User: I'd like to understand what makes a nanobody (VHH) better against a RelE/ParE family toxin from Brevundimonas, the toxin half of a type II toxin-antitoxin system. The sequence may be one domain of it.
Target: MTRVIWSAGARAELKKAYDYIAVENPAAAERTVARIEAAAEFVARRNIGRIGRRRGTFEKSVIGTRYILIYTRDEGLGETRIVTVLHSSRDYGR
Starting nanobody: EVQLVESGGGVVQPGGSLRLSCVASRITFGNSARAWYRQTPGNQRDWLATIFRSGLLVYADSVKGRFTVSRDNAKNTVYLQMNSLRPEDTALYYCRDPLNGYWGQGTLVTVSS

A model of the two together, with the target as the first chain:
Amino acid sequence: MTRVIWSAGARAELKKAYDYIAVENPAAAERTVARIEAAAEFVARRNIGRIGRRRGTFEKSVIGTRYILIYTRDEGLGETRIVTVLHSSRDYGR
Amino acid sequence: EVQLVESGGGVVQPGGSLRLSCVASRITFGNSARAWYRQTPGNQRDWLATIFRSGLLVYADSVKGRFTVSRDNAKNTVYLQMNSLRPEDTALYYCRDPLNGYWGQGTLVTVSS
């Protein structure tokens, strides 16, 4: 079983996502953040993400949201570390 | 199957405190996000606060500074500490699993002299 670790940066990105959505809809913000966290648990149990742009990372689009998890895995330590969370439209629409 | 059970409700004077508990019946869901809501008769359930699996805590402005959420993962329990209670805090308080949509049955809090 691989344990999920949220970096300080990833946690900060979760708060930004929450705050952005919650201006109009706190319930949607709640659901979106919960979905992002559930996706992190899924990739920890099964490495289903794609090889990421940054060396040593994986990427997983979070179903039902516009967010992407960026993470690393350490099979020897049984850890999955969430490096950051990206908003697909804002972070890729440059 | 997941059951959420709230407890700790009761009658308290204005300015008083209560601590509510929400226990999940299945360990595999014990670490997921948990939210507190409340409902007065004839009204929709109002969101109060959420604790996320990552440790993120968010509060509605109406309770910020008076209510505190905490979690004991070993007991599959989330707590709502309510301080400086006011008569308008009188309501049925619910625990919710926002990802899966489960609700508890509620615990009644009455704030009156």
């Amino acid at each position: 079983m691989t344990r999920v670790i949220w970096s300080a940066g990833a946690r900060a990105e979760l708060k930004k996502a929450y705050d952005y959505i919650a201006v109009e809809n706190p319930a949607a913000a709640e659901r979106t953040v919960a979905r992002i966290e559930a996706a992190a648990e899924f990739v920890a149990r099964r490495n289903i993400g794609r090889i990421g742009r940054r060396r040593g990372t994986f990427e997983k689009s979070v179903i039902g949201t516009r967010y992407i998890l960026i993470y690393t895995r350490d099979e020897g330590l049984g850890e999955t570390r969430i490096v950051t969370v990206l908003h697909s439209s804002r972070d890729y629409g440059r | 199957e997941v059951q959420l059970v709230e407890s700790g409700g009761g009658v308290v004077q204005p300015g008083g405190s209560l601590r509510l508990s929400c226990v999940a019946s299945r360990i595999t869901f014990g670490n997921s996000a948990r939210a507190w809501y409340r409902q007065t008769p004839g009204n929709q359930r109002d969101w109060l606060a959420t604790i996320f699996r990552s440790g993120l805590l968010v509060y509605a402005d109406s309770v910020k500074g008076r209510f505190t959420v905490s979690r004991d993962n070993a007991k599959n329990t989330v707590y709502l500490q309510m301080n400086s209670l006011r008569p308008e805090d009188t309501a049925l308080y619910y625990c919710r699993d926002p990802l899966n949509g489960y609700w508890g049955q509620g615990t009644l809090v009455t704030v009156s002299s």
How does the starting design sit?

Model: Residues are numbered sequentially along each chain. In the model, the nanobody lies across a mostly helical face of the toxin. From CDR2, F52 covers the target's Y18, E30, V33 and E37, L56 rests on L14 and K15, and V58 touches Y18. R53 pairs with E41, S54 bonds to E37, and T50 and framework Y37 each hydrogen-bond to E30. From CDR3, R96 forms a salt bridge with E30, P98 touches E30, and L99 sits against A34 and R35. The structures are predicted, and every effect on binding I describe comes from a computed interface score, not from an experiment.

User: What does L56K do in CDR2?

Model: Predicted binding is greatly reduced, so the starting design remains the incumbent. L56 rests on the target's L14 and K15. With K56, the model finds no placement it trusts, so there are no new contacts to read. A likely reason is charge: lysine brings a positive group to a spot beside K15 that had held a greasy side chain.

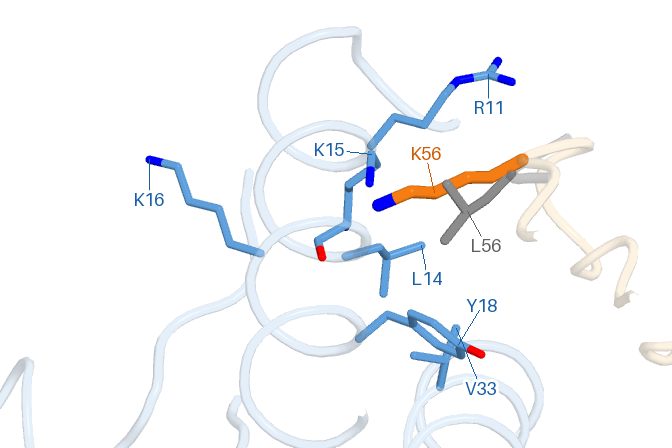
L56K laid onto the earlier design's pose, with the old side chain in gray, the new one in orange and target residues R11, L14, K15, K16, Y18 and V33 in blue. Each close-up shows one of several predicted models, with close polar atoms joined by dashes; only those that persist from model to model count as bonds in the text.

User: Next to it in the same loop, what about R53A?

Model: Predicted affinity increases, and R53A becomes the incumbent. R53 makes a salt bridge with the target's E41 and lies along E37. A53 gives up E41 but keeps its backbone hydrogen bond to E37 and still touches that residue. Perhaps holding a long, charged side chain in place costs more than the salt bridge returns, though the contacts alone don't show this.

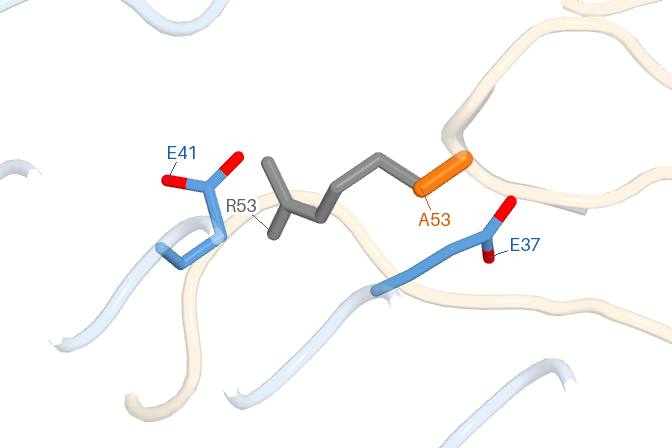
R53A in CDR2, with target residues E37 and E41.

User: Now a pair: S54T in CDR2 with G101D in CDR3.

Model: The pair is predicted to be beneficial, and both mutations are carried forward. S54 already touches W6 and R11 and bonds to E37. T54 keeps the W6 contact and the bonds to E37, reaches L14, and adds a backbone hydrogen bond to R11. D101 has no steady target contact, like G101 before it. Elsewhere, R96 regains its salt bridge with E30, while L56 loses L14. Threonine's extra methyl group may help fill the space near L14, but the two mutations aren't separated.

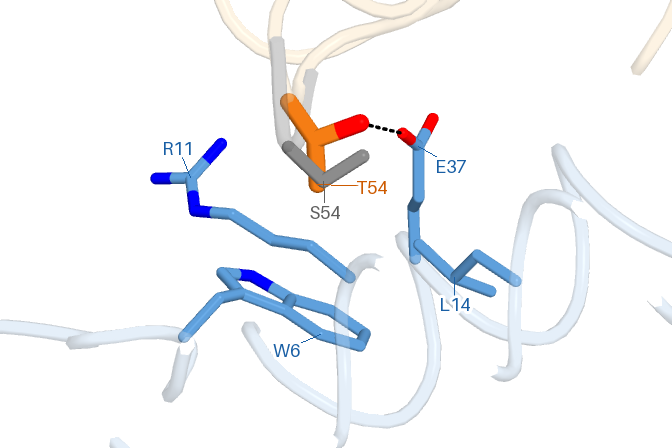
S54T in CDR2, with target residues W6, R11, L14 and E37.

User: What if T50K and F52V are made together?

Model: Predicted binding drops sharply, and the incumbent stays. T50 hydrogen-bonds to E30, and F52 covers Y18, E30, V33 and E37. With K50 and V52, no reliable placement emerges. Valine offers much less surface than phenylalanine, which may matter here, but the design can't say which mutation does the harm.

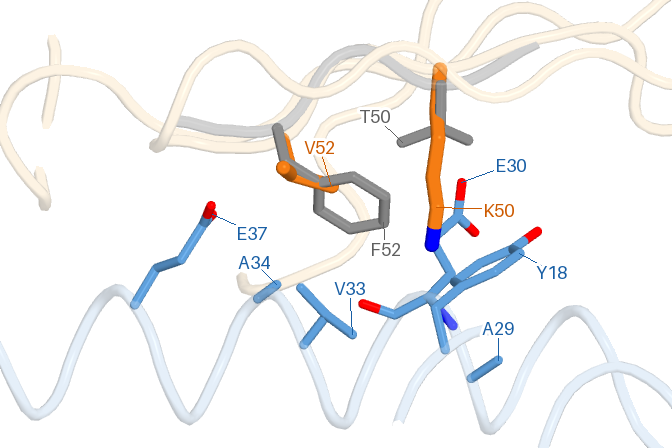
T50K and F52V laid onto the earlier design's pose, with target residues Y18, A29, E30, V33, A34 and E37.

User: And L56M with V58R?

Model: Predicted binding is improved, so this pair joins the incumbent. L56 has been touching only K15; M56 reaches both L14 and K15. V58 touches Y18, whereas R58 lies along Y18 and K15 and forms a salt bridge with D19, despite the like charge of K15 nearby. L99 also gains contact with A38. Methionine's longer, flexible side chain plausibly explains the wider reach at 56, but credit belongs to the pair.

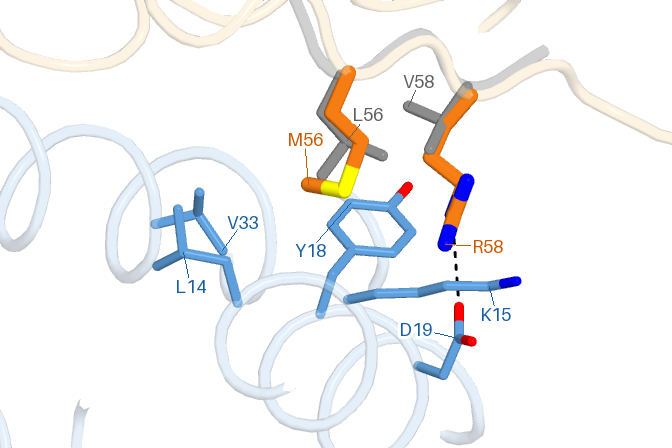
L56M and V58R in CDR2, with target residues L14, K15, Y18, D19 and V33.

User: Position 50 again: T50K, this time with L99W in CDR3.

Model: This design is predicted to be strongly deleterious, and the incumbent holds. T50 bonds to E30, and L99 sits against A34, R35 and A38. With K50 and W99, the model can't commit to a binding arrangement. Tryptophan may be too bulky for the space leucine fills, but K50 could equally be at fault.

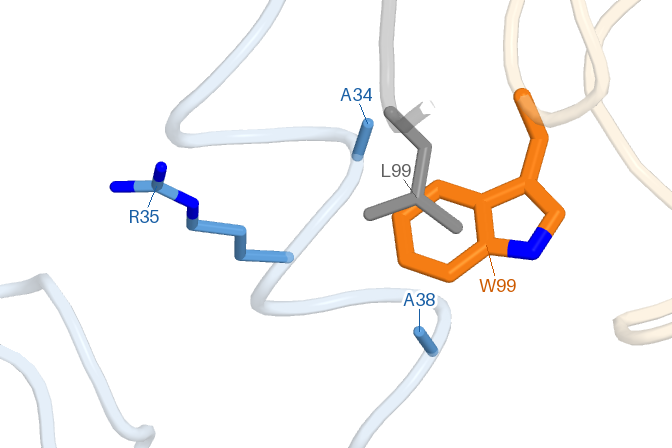
L99W in CDR3, with target residues A34, R35 and A38.

User: How about three at once: A35N, F52N and R58M?

Model: Predicted affinity decreases by a large margin, and nothing is carried forward. A35 only grazes E30, F52 covers Y18, E30, V33 and E37, and R58 pairs with D19. None of the replacements has a trustworthy placement. Swapping an aromatic ring for polar asparagine at 52 is a plausible cause, though the trio leaves it unproven.

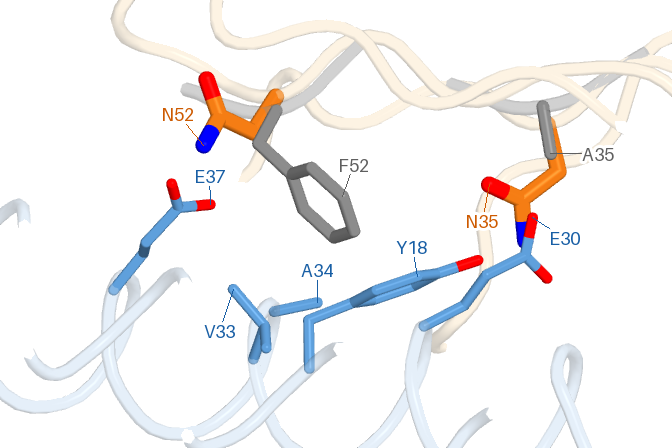
A35N and F52N laid onto the earlier design's pose, with target residues Y18, E30, V33, A34 and E37.

User: In CDR3, what do P98I and D101H do?

Model: Predicted binding is reduced, though not as drastically as in that trio, and the incumbent stays. I98 keeps P98's contact with E30 and adds A34, while H101 loses D101's faint touch on R31. M56 gains V33, but Y37 loses its hydrogen bond to E30, W47 leaves P26, and R58 leaves K15. The local gain at 98 seems outweighed by these losses, and the two mutations can't be told apart.

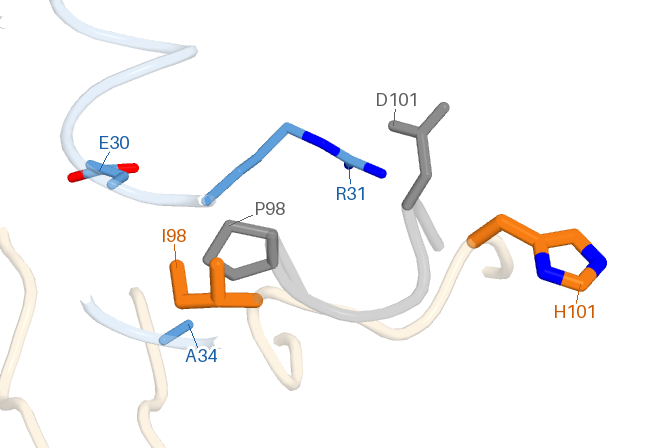
P98I and D101H in CDR3, with target residues E30, R31 and A34.

User: What does F52A do alone?

Model: Predicted binding falls steeply, and the incumbent is unchanged. Here the effect belongs to one position. F52 covers Y18, E30, V33 and E37; with A52, the model loses confidence in any pose. The simplest inference is size: alanine is too small to replace the ring's contact surface.

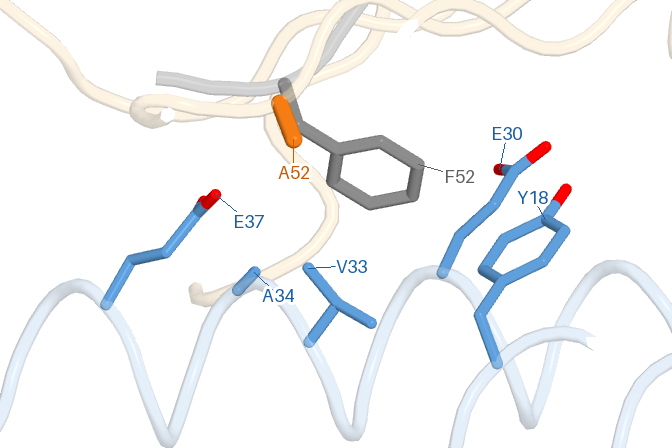
F52A in CDR2, with target residues Y18, E30, V33, A34 and E37.

User: And T50N with L99R?

Model: The pair is predicted to be highly deleterious, so the incumbent stands. N50 keeps T50's hydrogen bond to E30, and R99 still touches A34 and A38 but no longer R35. A33 gains A34 and M56 gains Y18, while W47 loses P26 and R58 loses K15. A second positive charge near R35 is a reasonable suspect, but N50 isn't cleared.

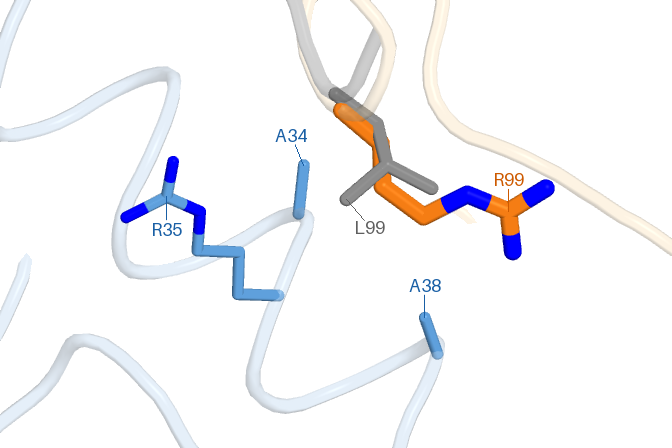
L99R in CDR3, with target residues A34, R35 and A38.

User: Suppose F52W, R58G and R96L are combined.

Model: Predicted affinity decreases greatly, and the incumbent remains. W52 actually touches more than F52 did, adding A34 and a side-chain hydrogen bond to the backbone of E30. M56 also gains V33. But G58 and L96 have no steady target contacts, so the salt bridges to D19 and E30 vanish, and L99 leaves A38. Losing both charge pairs may explain the drop; W52 itself remains untested alone.

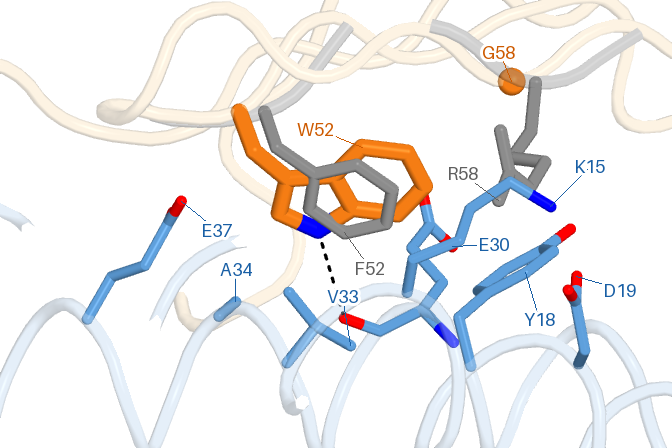
F52W and R58G in CDR2, with target residues K15, Y18, D19, E30, V33, A34 and E37.

User: What about F52N without companions?

Model: Predicted binding is severely reduced, and the incumbent stays. F52's contacts with Y18, E30, V33 and E37 give way to a pose the model doesn't trust. This time asparagine at 52 is enough to do the damage, probably because a small polar group can't stand in for an aromatic ring.

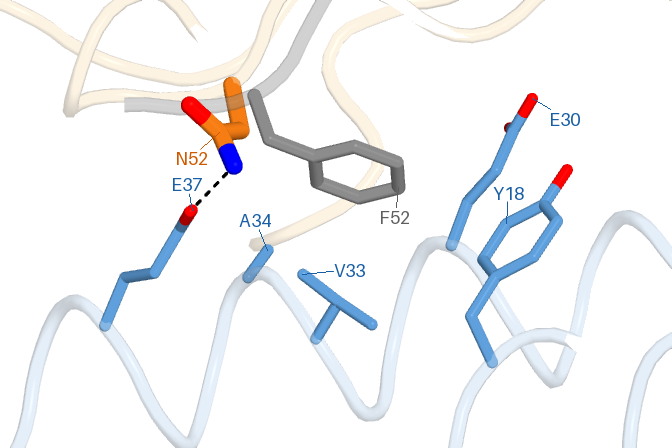
F52N in CDR2, with target residues Y18, E30, V33, A34 and E37.

User: And F52S with A35V?

Model: This is another large predicted loss, with the incumbent kept. S52 retains only a hydrogen bond to E37, and V35 has no steady target contact. R58 gains a hydrogen bond to Y18, but Y37 and W47 both lose their bonds to E30, and W47 leaves P26. Serine's small size fits the lost coverage, though V35 may contribute.

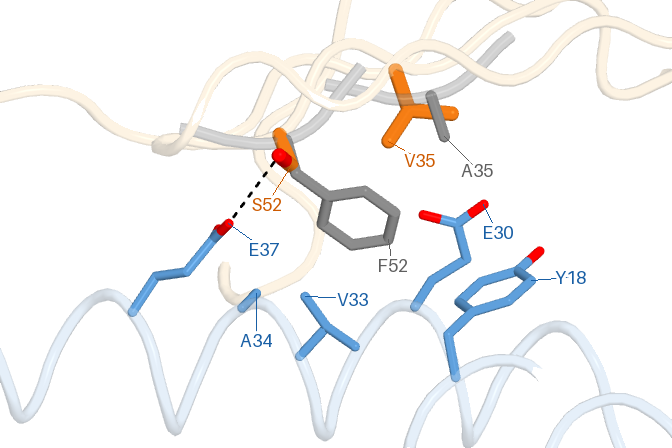
F52S and A35V, with target residues Y18, E30, V33, A34 and E37.

User: Now T50F, R58A and L99Y together.

Model: Predicted binding is improved, and all three mutations enter the incumbent. F50 trades T50's hydrogen bond to E30 for contact with Y18, E30 and V33. A58 gives up the D19 salt bridge but still touches Y18. Y99 covers the same A34, R35 and A38 as L99. F52 now reaches L14 and K15 while leaving E30, and A35 rests on E30. The added aromatic surface at 50 may help, but the gain belongs to the trio.

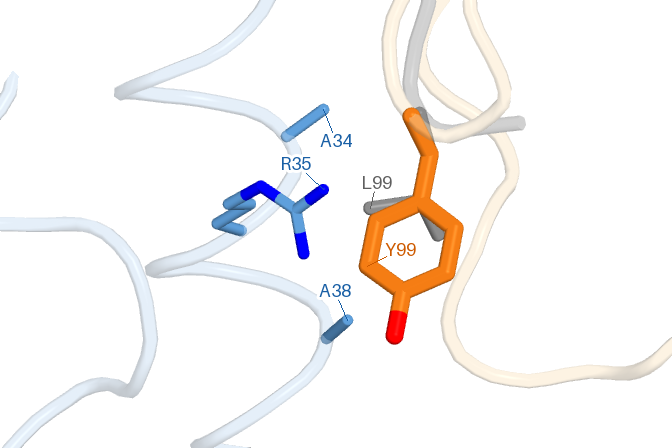
L99Y in CDR3, with target residues A34, R35 and A38.

User: What does A35K do in CDR1?

Model: It is predicted to be strongly deleterious, so the incumbent stays. A35 sits against E30; K35 has no dependable placement. Opposite charges should attract here, so bulk is the likelier problem: lysine is far larger than alanine.

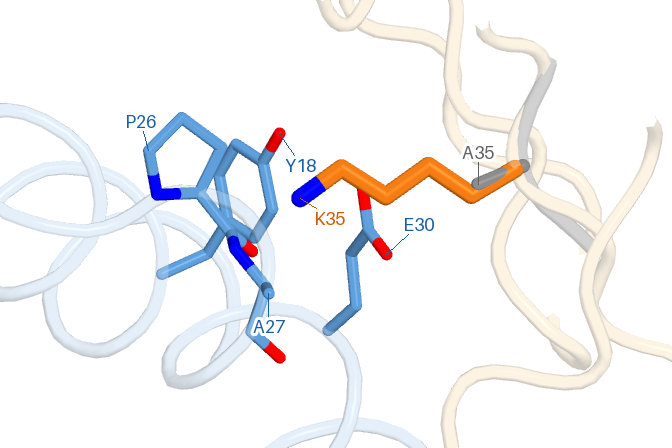
A35K laid onto the earlier design's pose, with target residues Y18, P26, A27 and E30.

User: And F52R with M56E?

Model: Predicted affinity decreases dramatically, and neither mutation is kept. F52 touches L14, K15, Y18 and V33, and M56 touches R11, L14 and K15. With R52 and E56, no credible pose remains. Two charged groups replace two greasy ones beside L14, which may be the trouble, although the mutations aren't separated.

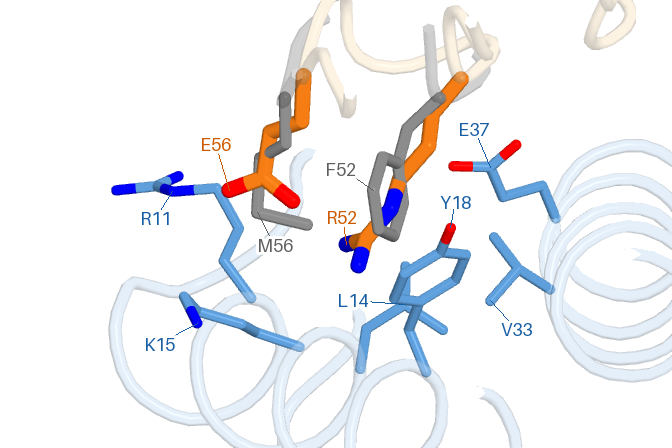
F52R and M56E in CDR2, with target residues R11, L14, K15, Y18, V33 and E37.

User: What about A33P in CDR1?

Model: Predicted binding is essentially unchanged, so the incumbent stays. A33 has only a faint touch on E37, while P33 rests on A34. Swapping one small contact for another at the edge may simply make little difference.

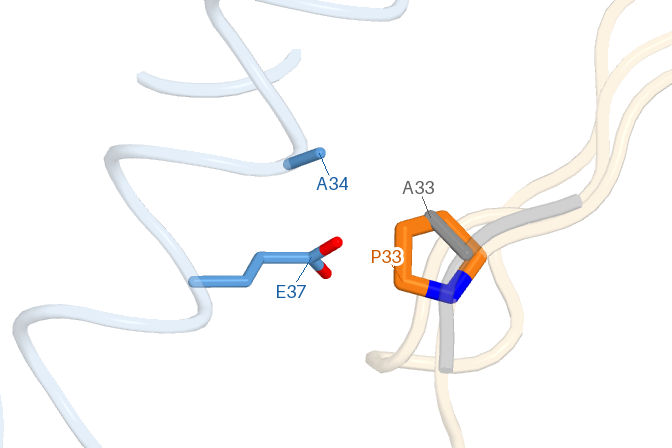
A33P in CDR1, with target residues A34 and E37.

User: So which design ends up best, and how does it sit?

Model: The best is the one carrying T50F, R53A, S54T, L56M, V58A, L99Y and G101D relative to the start.
Best design: EVQLVESGGGVVQPGGSLRLSCVASRITFGNSARAWYRQTPGNQRDWLAFIFATGMLAYADSVKGRFTVSRDNAKNTVYLQMNSLRPEDTALYYCRDPYNDYWGQGTLVTVSS
Its predicted binding is far better than the starting design's, and its modelled interface is confident. F50, F52 and M56 cover a patch running through R11, L14, K15, Y18 and V33. T54 and A53 bond to E37. Y37, W47 and R96 bond to E30, and R96 also bonds to the backbone of A27. Y99 lies over A34, R35 and A38.

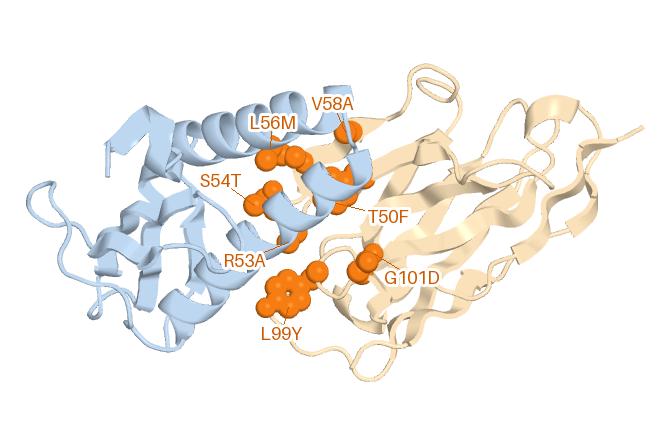
The whole complex, with the target in pale blue, the nanobody in pale orange and the side chains that differ from the start as orange spheres.

User: What does this target want from a binder?

Model: The predictions favor a greasy, partly aromatic CDR2 framed by a few polar anchors. Position 52 is the clearest: keep phenylalanine. Alanine and asparagine each fail alone, and valine, serine, arginine and tryptophan appear only in failing combinations. At 56, choose an uncharged, greasy side chain: lysine fails alone, glutamate fails in a pair, and methionine arrives in a winning pair. At 50, phenylalanine belongs to a winning trio, while lysine and asparagine occur only in losing company.

Keep 53 small, since alanine beats arginine there, and favor threonine at 54, with the caveat that it came with G101D. Keep 35 small too: lysine fails alone. At 99, tyrosine sits in a winning trio, while tryptophan and arginine appear in losing sets. Retaining R96 opposite E30 and proline at 98 looks prudent, though neither was tested alone. Position 58 is unsettled, since arginine and then alanine each arrived in improved combinations, and 33 tolerates proline.

Above all, avoid shrinking F52 or placing a positive charge at 56 beside K15. And judge mutations by more than their contact lists: some losing designs gain contacts, and R53A improves the prediction while giving up a salt bridge.